# Fitting a helical minibinder to a DUF3850 domain

A proline-rich loop is an awkward surface to bind: its nonpolar side chains need covering, while its exposed backbone carbonyls need water or another hydrogen-bond partner. The site on this target, a DUF3850 domain-containing protein from Cytophagales, combined such a loop with neighbouring strands and a terminal tryptophan.

Target sequence: MTYQYTAPHASVVLPTPSTHELKVWPACFAAVETGAKPFDVRENDRHFSVGDVLLMREYEPESEQYSGRTTTRWISYILNGGAFGVAAGWCILGFSELPPLPPGINDTRLW

Starting minibinder, 89 residues: SEEEEILETKKQHLMFLINVVKYMAEILGQEKARKKADELLERAANATSNEQAREILKELLELIKKLKKVRSTNPLRYFEGVIEGILAN

Computed backbone of the complex, before any changes:
Amino acid sequence: MTYQYTAPHASVVLPTPSTHELKVWPACFAAVETGAKPFDVRENDRHFSVGDVLLMREYEPESEQYSGRTTTRWISYILNGGAFGVAAGWCILGFSELPPLPPGINDTRLW
Amino acid sequence: SEEEEILETKKQHLMFLINVVKYMAEILGQEKARKKADELLERAANATSNEQAREILKELLELIKKLKKVRSTNPLRYFEGVIEGILAN
Repeated sequence: MTYQYTAPHASVVLPTPSTHELKVWPACFAAVETGAKPFDVRENDRHFSVGDVLLMREYEPESEQYSGRTTTRWISYILNGGAFGVAAGWCILGFSELPPLPPGINDTRLW
Repeated sequence: SEEEEILETKKQHLMFLINVVKYMAEILGQEKARKKADELLERAANATSNEQAREILKELLELIKKLKKVRSTNPLRYFEGVIEGILAN
């Protein structure tokens, strides 16, 4: 193996994380809501960073309509493609209902 | 210097917390709260003392409480606890 099989992620402590709108099909949207699907597989067609926000909008592709339902998640991990059977140019976005905390934010000696 | 690194870390943590609340205000359509969060970001960028940082956190906590009256979400409840914990020390 000429590469690490676990892609490093940065704990991004930036003042202005980006928000990305995602169309999410109804079955996937339901699975995200229950917590069964804490990830999204998609083409890496924008600059995703750990700490960014995903605004997921339920979208029916056959009728080309949004249902009006939305949910918000924070990117907690990114697996870039080119390894583990994920094609180059694609990524897996791991996400959570809570943003990842910067290291040391709870250290009372800081405050 | 170490003192400069500590101050920069503190500012980054303040801005992280404020940005979380700012995004919650945006999601909830609360324009006054979003503008307040922007004001707190400016003050955090210019903070030079722990007292200034704690004042910002107190105002941020009050903003969270206002947003919870609109909709009590998991992030708002979680970060209320985080900030209360910081301020308790």

All structures and binding effects described here came from computation, not measurement. Each variant carried one swap in the binder and was compared with the parent, the best design up to that point.

## The strands and the start of the proline-rich loop

Computed for N74A, in helix 4: essentially unaltered binding. Asparagine had donated a hydrogen bond to target E97, whereas alanine only grazed E97 and L98. The bond apparently contributed little, as often happens where water can substitute. The parent was kept.

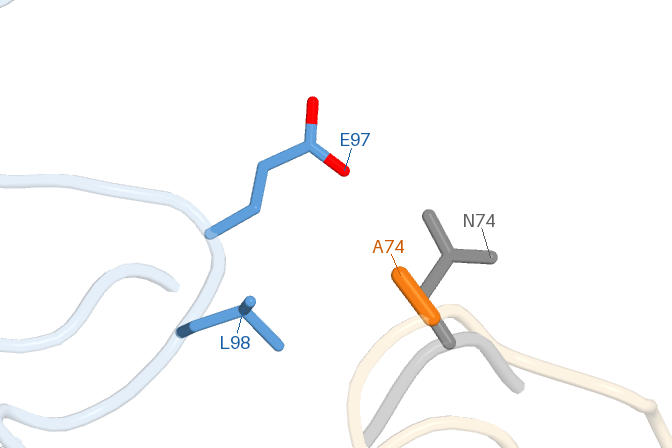
N74A beside target E97 and L98, with the old side chain gray, the new one orange and target residues blue. In every panel, a dashed line is a polar contact in that particular model; the text follows the consensus of the predictions, so the two can differ.

Y23I, in helix 1, left the binder's predicted hold far tighter. Tyrosine had rested against target V53 and W74, both in strands. Isoleucine kept both and added target P17. Elsewhere, binder N74 settled against target E97, while binder V20 lost target P99. A compact, branched hydrocarbon probably fitted this nonpolar patch better than a long ring with a hydroxyl. Y23I was carried forward.

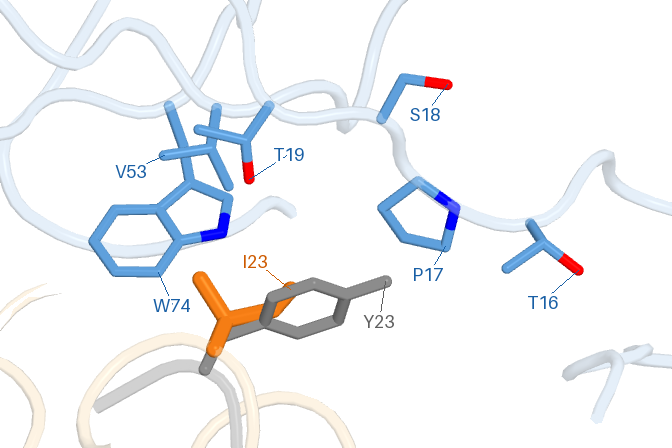
Y23I with target T16, P17, S18, T19, V53 and W74.

All told, the I27V variant was predicted to bind no differently. Isoleucine had leaned on target strand residue T72, which valine, one carbon smaller, scarcely reached. That contact seemed to be worth little, and the parent kept isoleucine.

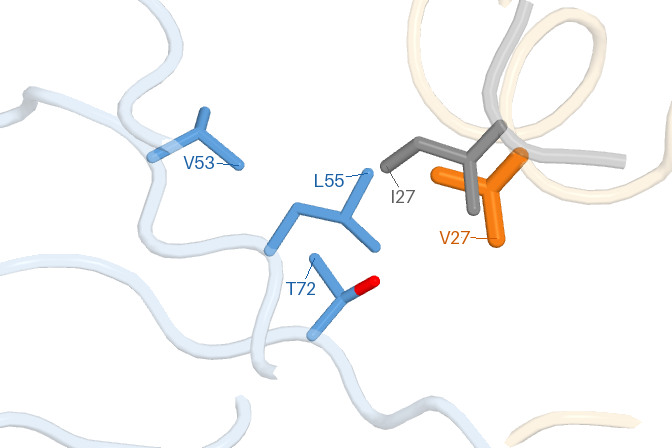
I27V with target V53, L55 and T72.

As for F79D, in helix 4, the binder ended up with far worse predicted binding. Phenylalanine had covered target P99 and L101. The variant could not be placed reliably on the target, so its contacts were unknown. Aspartate probably failed because it removed a nonpolar surface and offered a charge that proline and leucine could not compensate. The swap was discarded.

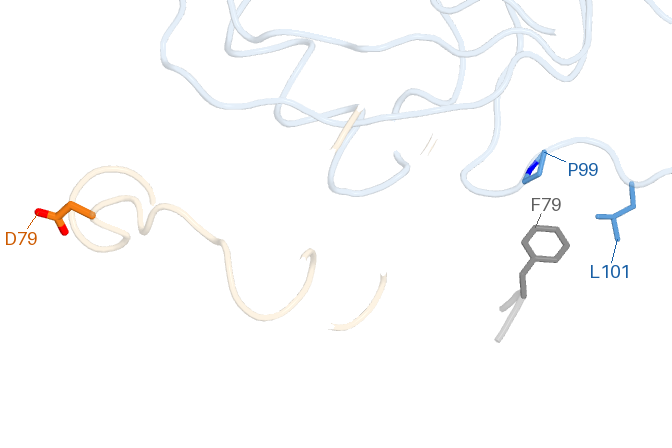
F79D near target P99 and L101, with the variant laid onto the earlier design's pose.

The complex with the N74A variant, now built on a parent containing I23, was predicted to bind more tightly. Alanine gave up the hydrogen bond to target E97 but stayed against that residue. Alanine favors helices and is cheaper to remove from water than asparagine, which may have helped, although the contacts did not clearly explain why the same swap had been neutral before. N74A joined Y23I in the parent.

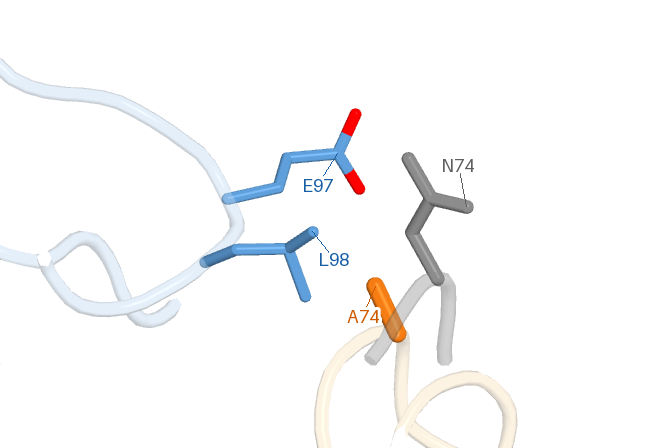
N74A with target E97 and L98.

Computed for F79V: about the same binding. The ring's contacts with target P99 and L101 shrank to a glancing touch on P99. Binder T9 and H13 gained target L110, and binder N19 gained target P17, while contacts with target G104 and E97 and a backbone hydrogen bond to target T70 were lost. These changes may have balanced, and valine, unlike aspartate, kept the position nonpolar. F79 stayed.

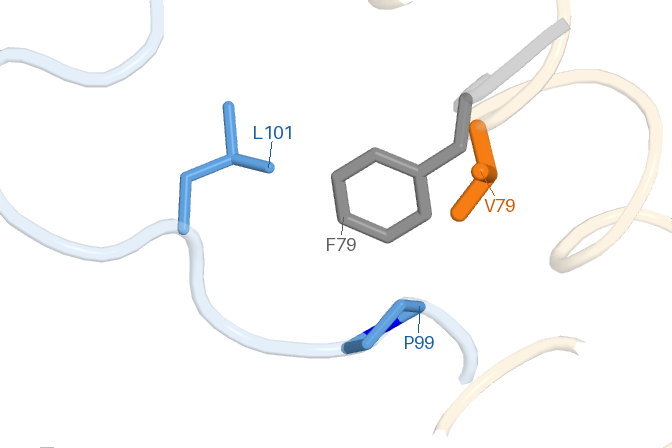
F79V with target P99 and L101.

## The ends of helix 1

E5L, early in helix 1, left the modelled hold as it was. Glutamate had only brushed target H9, and leucine found no lasting partner. A hydrophobic side chain generally earns little without a surface to bury against. The swap was not retained.

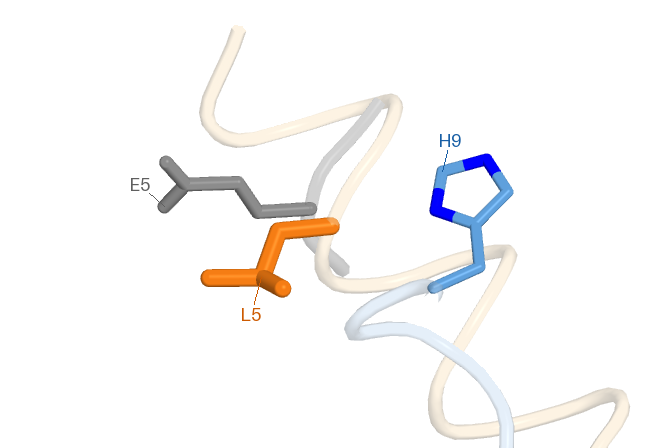
E5L with target H9.

All told, the I27M variant was predicted to bind far more weakly. Methionine still lay against target T72, but binder R71 lost its hydrogen bond to the target T70 backbone, and binder H13 and F16 lost target G104 and P99, respectively. New contacts with target P17, L110 and W111 did not make up the difference. Since the smaller valine had been tolerated, the longer, unbranched chain may have disturbed the surrounding fit. Isoleucine stayed.

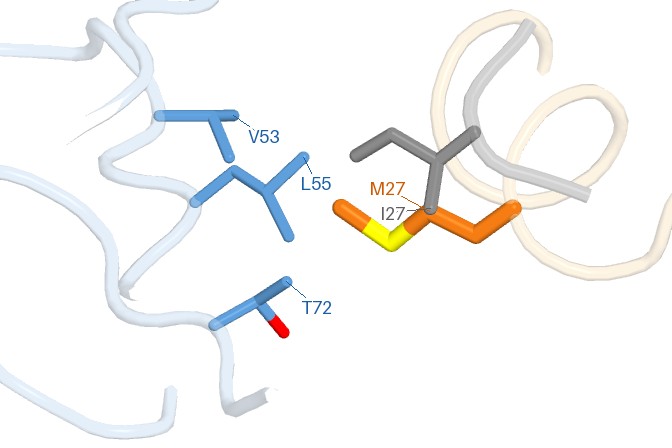
I27M with target V53, L55 and T72.

## Around the target's C-terminal segment

As for I86F, in helix 4, the binder was expected to bind about as well as before. Phenylalanine preserved isoleucine's contacts with target T108 and W111 and added N106. Binder A53 also met target W111, and binder N89 hydrogen-bonded to the target T108 backbone. The extra contacts brought no evident benefit, so the parent was unchanged.

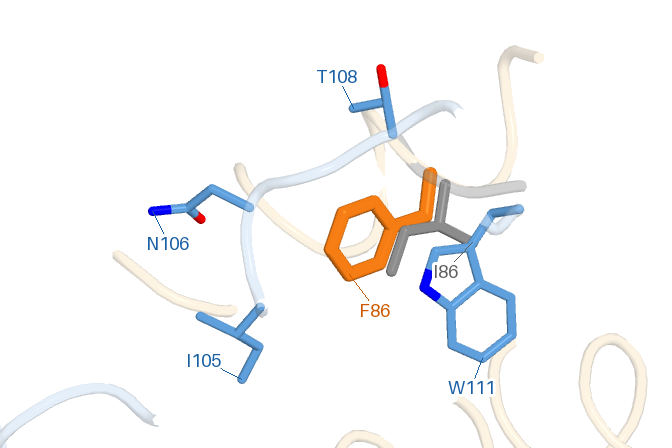
I86F with target I105, N106, T108 and W111.

The complex with the L17I variant, altered in helix 1, was predicted to bind more tightly than the parent's. Both isomers touched target I105, but isoleucine branches closer to the backbone. Binder F79 traded target P99 for I105, binder A53 gained target W111, and binder I23 lost target V53. The improvement plausibly came from a closer fit around target I105, achieved through shape without added bulk. L17I was carried forward.

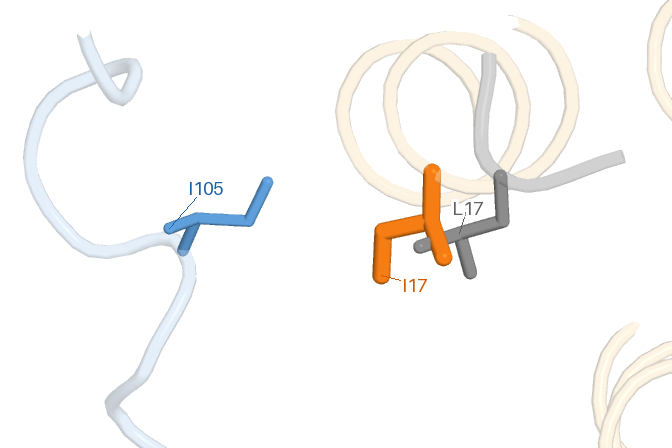
L17I with target I105.

Computed for H13E, in helix 1: weaker binding. Histidine had hydrogen-bonded to the target P103 backbone and lain against G104 and I105. Glutamate retained only the I105 contact. A carboxylate cannot donate a hydrogen bond to a carbonyl, and its charge was probably costly beside this largely nonpolar loop. The swap was dropped.

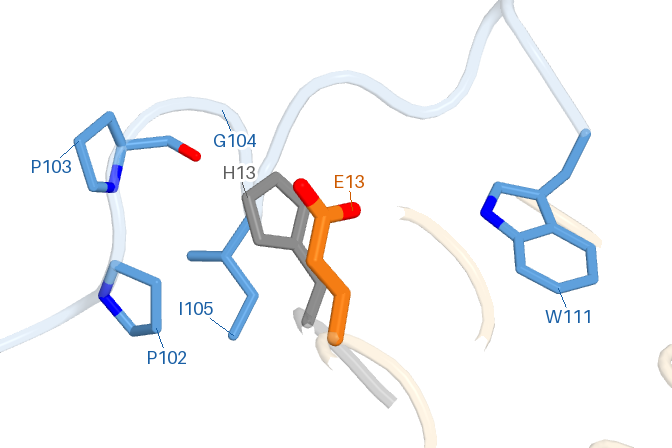
H13E with target P102, P103, G104, I105 and W111.

A45H, in helix 2, left the predicted hold unchanged. Neither side chain made a persistent contact with the target, which probably explained the indifference. Binder R54 gained a contact with target W111 without apparent effect, and alanine stayed.

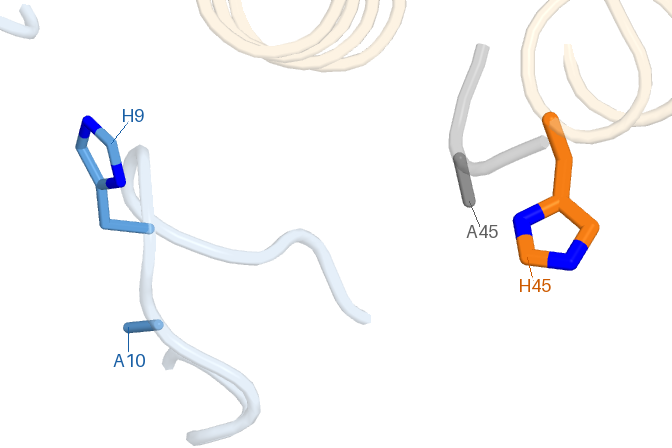
A45H with target H9 and A10.

All told, the H13L variant was modelled as binding no differently. Leucine could not form histidine's bond to the target P103 backbone, but it kept G104 and I105 and added P102 and W111. Binder T9 gained target L110, while binder F16, A53 and V82 lost target I105, W111 and N106, respectively. Broader nonpolar contact seemingly paid for the missing bond, a trade that glutamate had not offered. The parent kept histidine.

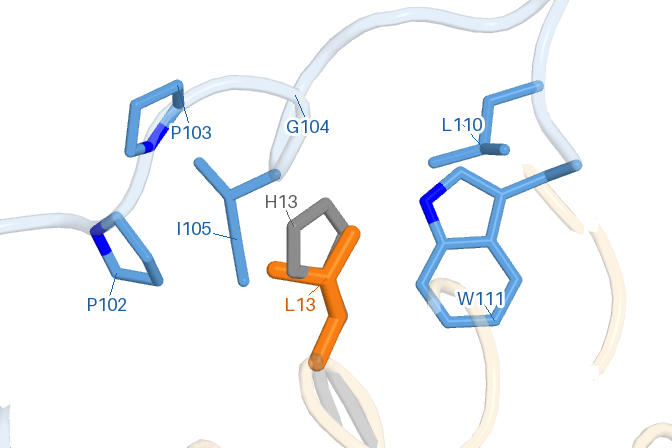
H13L with target P102, P103, G104, I105, L110 and W111, the old binder laid onto the new pose.

As for I86L, the binder ended up with much the same predicted binding. Leucine met target T108 and W111 just as isoleucine had. Binder R54 gained target W111, while binder P75 and F79 lost target W74 and I105, respectively. Branching appeared to matter less here than at binder position 17, and the swap was not kept.

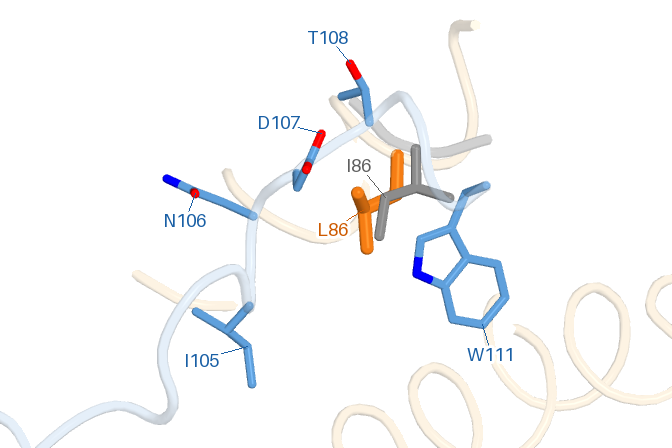
I86L with target I105, N106, D107, T108 and W111.

## Helix 4 and its neighbours

The complex with the R71K variant, altered in the loop before helix 4, was predicted to bind as tightly as the parent's. Lysine reproduced arginine's hydrogen bonds to the backbone and side chain of target T70. Both are long, positively charged donors, and either seemed adequate for this strand residue. Arginine stayed.

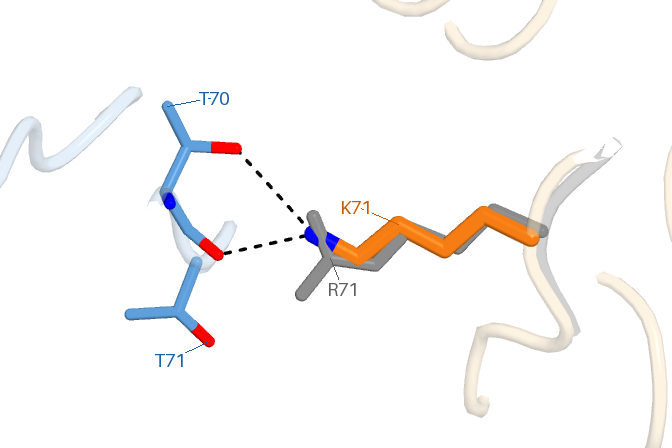
R71K with target T70 and T71.

Computed for F79V, this time in the parent containing I17: weaker binding. Phenylalanine now bridged target L101 and I105, whereas valine only skimmed P99, and the binder shifted. Helix 1 gained contacts with target V13, P102 and L110, but binder F16 lost target P99 and I105, and binder H13 lost target G104. The same swap had been neutral before L17I, suggesting that the fit around target I105 had come to depend on the ring. F79 was retained.

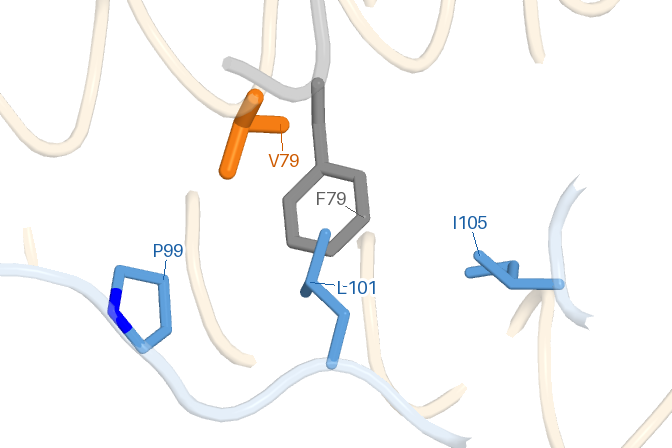
F79V with target P99, L101 and I105.

I86H left the expected hold as it was. Histidine kept target T108 and W111, reached N106 and D107, and hydrogen-bonded to the I105 backbone. Binder I23 and R54 also gained target V53 and W111, respectively. The cost of stripping water from a polar ring may have offset these gains, or this position may simply have been permissive, as the phenylalanine and leucine swaps suggested. Isoleucine stayed.

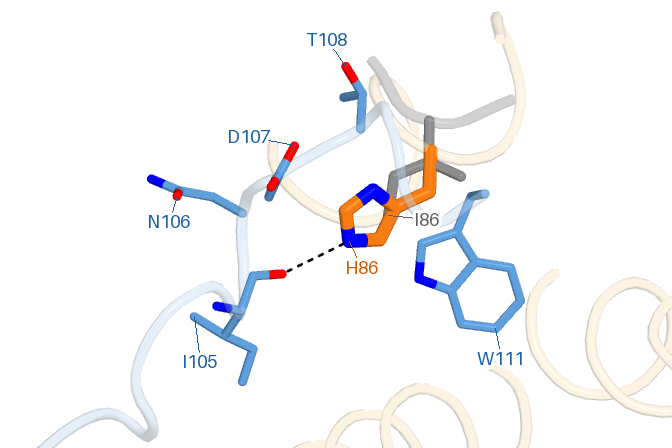
I86H with target I105, N106, D107, T108 and W111.

All told, the P75Y variant, altered near the start of helix 4, was predicted to bind far more weakly. Proline had nestled against target W74 and L98, and tyrosine kept only W74. Binder R71 lost its bond to the target T70 backbone, and binder F79 moved from target I105 to P99. The large ring probably did not fit the space, and proline's rigidity may also have helped to position the helix. The swap was discarded.

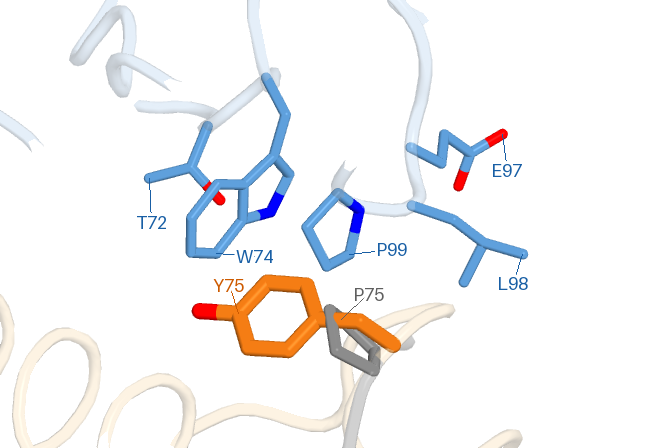
P75Y with target T72, W74, E97, L98 and P99.

As for L57F, in helix 3, the binder was predicted to bind about as well as before. Leucine and phenylalanine both lay against target W111. An aromatic partner for the tryptophan apparently offered no advantage over an aliphatic one, and leucine stayed.

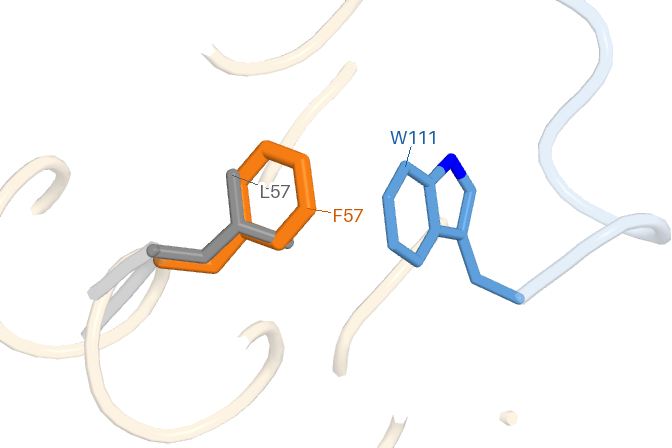
L57F with target W111.

## The whole interface

The best design carried L17I, Y23I and N74A. It was predicted to bind far better than the starting design, with a confidently modelled interface.

Final sequence: SEEEEILETKKQHLMFIINVVKIMAEILGQEKARKKADELLERAANATSNEQAREILKELLELIKKLKKVRSTAPLRYFEGVIEGILAN

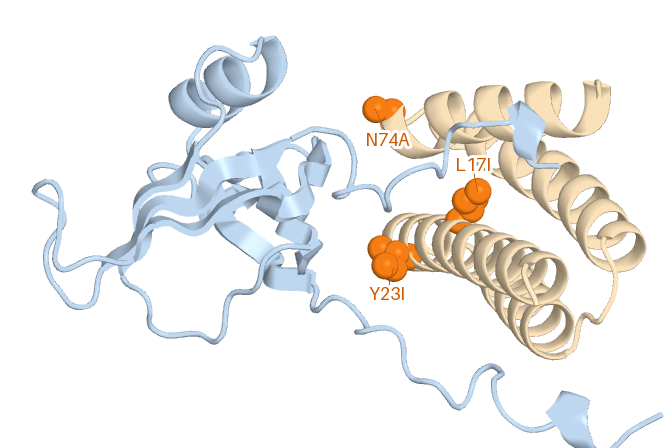
The final complex, with the target pale blue, the binder pale orange and the side chains changed by L17I, Y23I and N74A as orange spheres.

The predictions favored a binder that covered the target's L98 to I105 stretch with well-fitted, largely nonpolar side chains. Binder F16, Y78 and F79 supplied rings, and I17 supplied a branched partner for target I105. Toward the strands, the preference was for compact residues: isoleucine at binder position 23, isoleucine or valine at 27, alanine at 74 and proline at 75. Binder K10, A53, L57 and I86 surrounded target W111.

Several binder positions allowed a choice. Position 71 accepted arginine or lysine as a donor to target T70, and 13 accepted hydrogen-bonding histidine or nonpolar leucine. Position 57 took leucine or phenylalanine, and 86 tolerated every replacement tried without a predicted gain.

The predictions argued against negative charge at binder positions 13 and 79, a long methionine at 27 and a bulky tyrosine at 75. With I17 in place, they also argued against shrinking F79 to valine.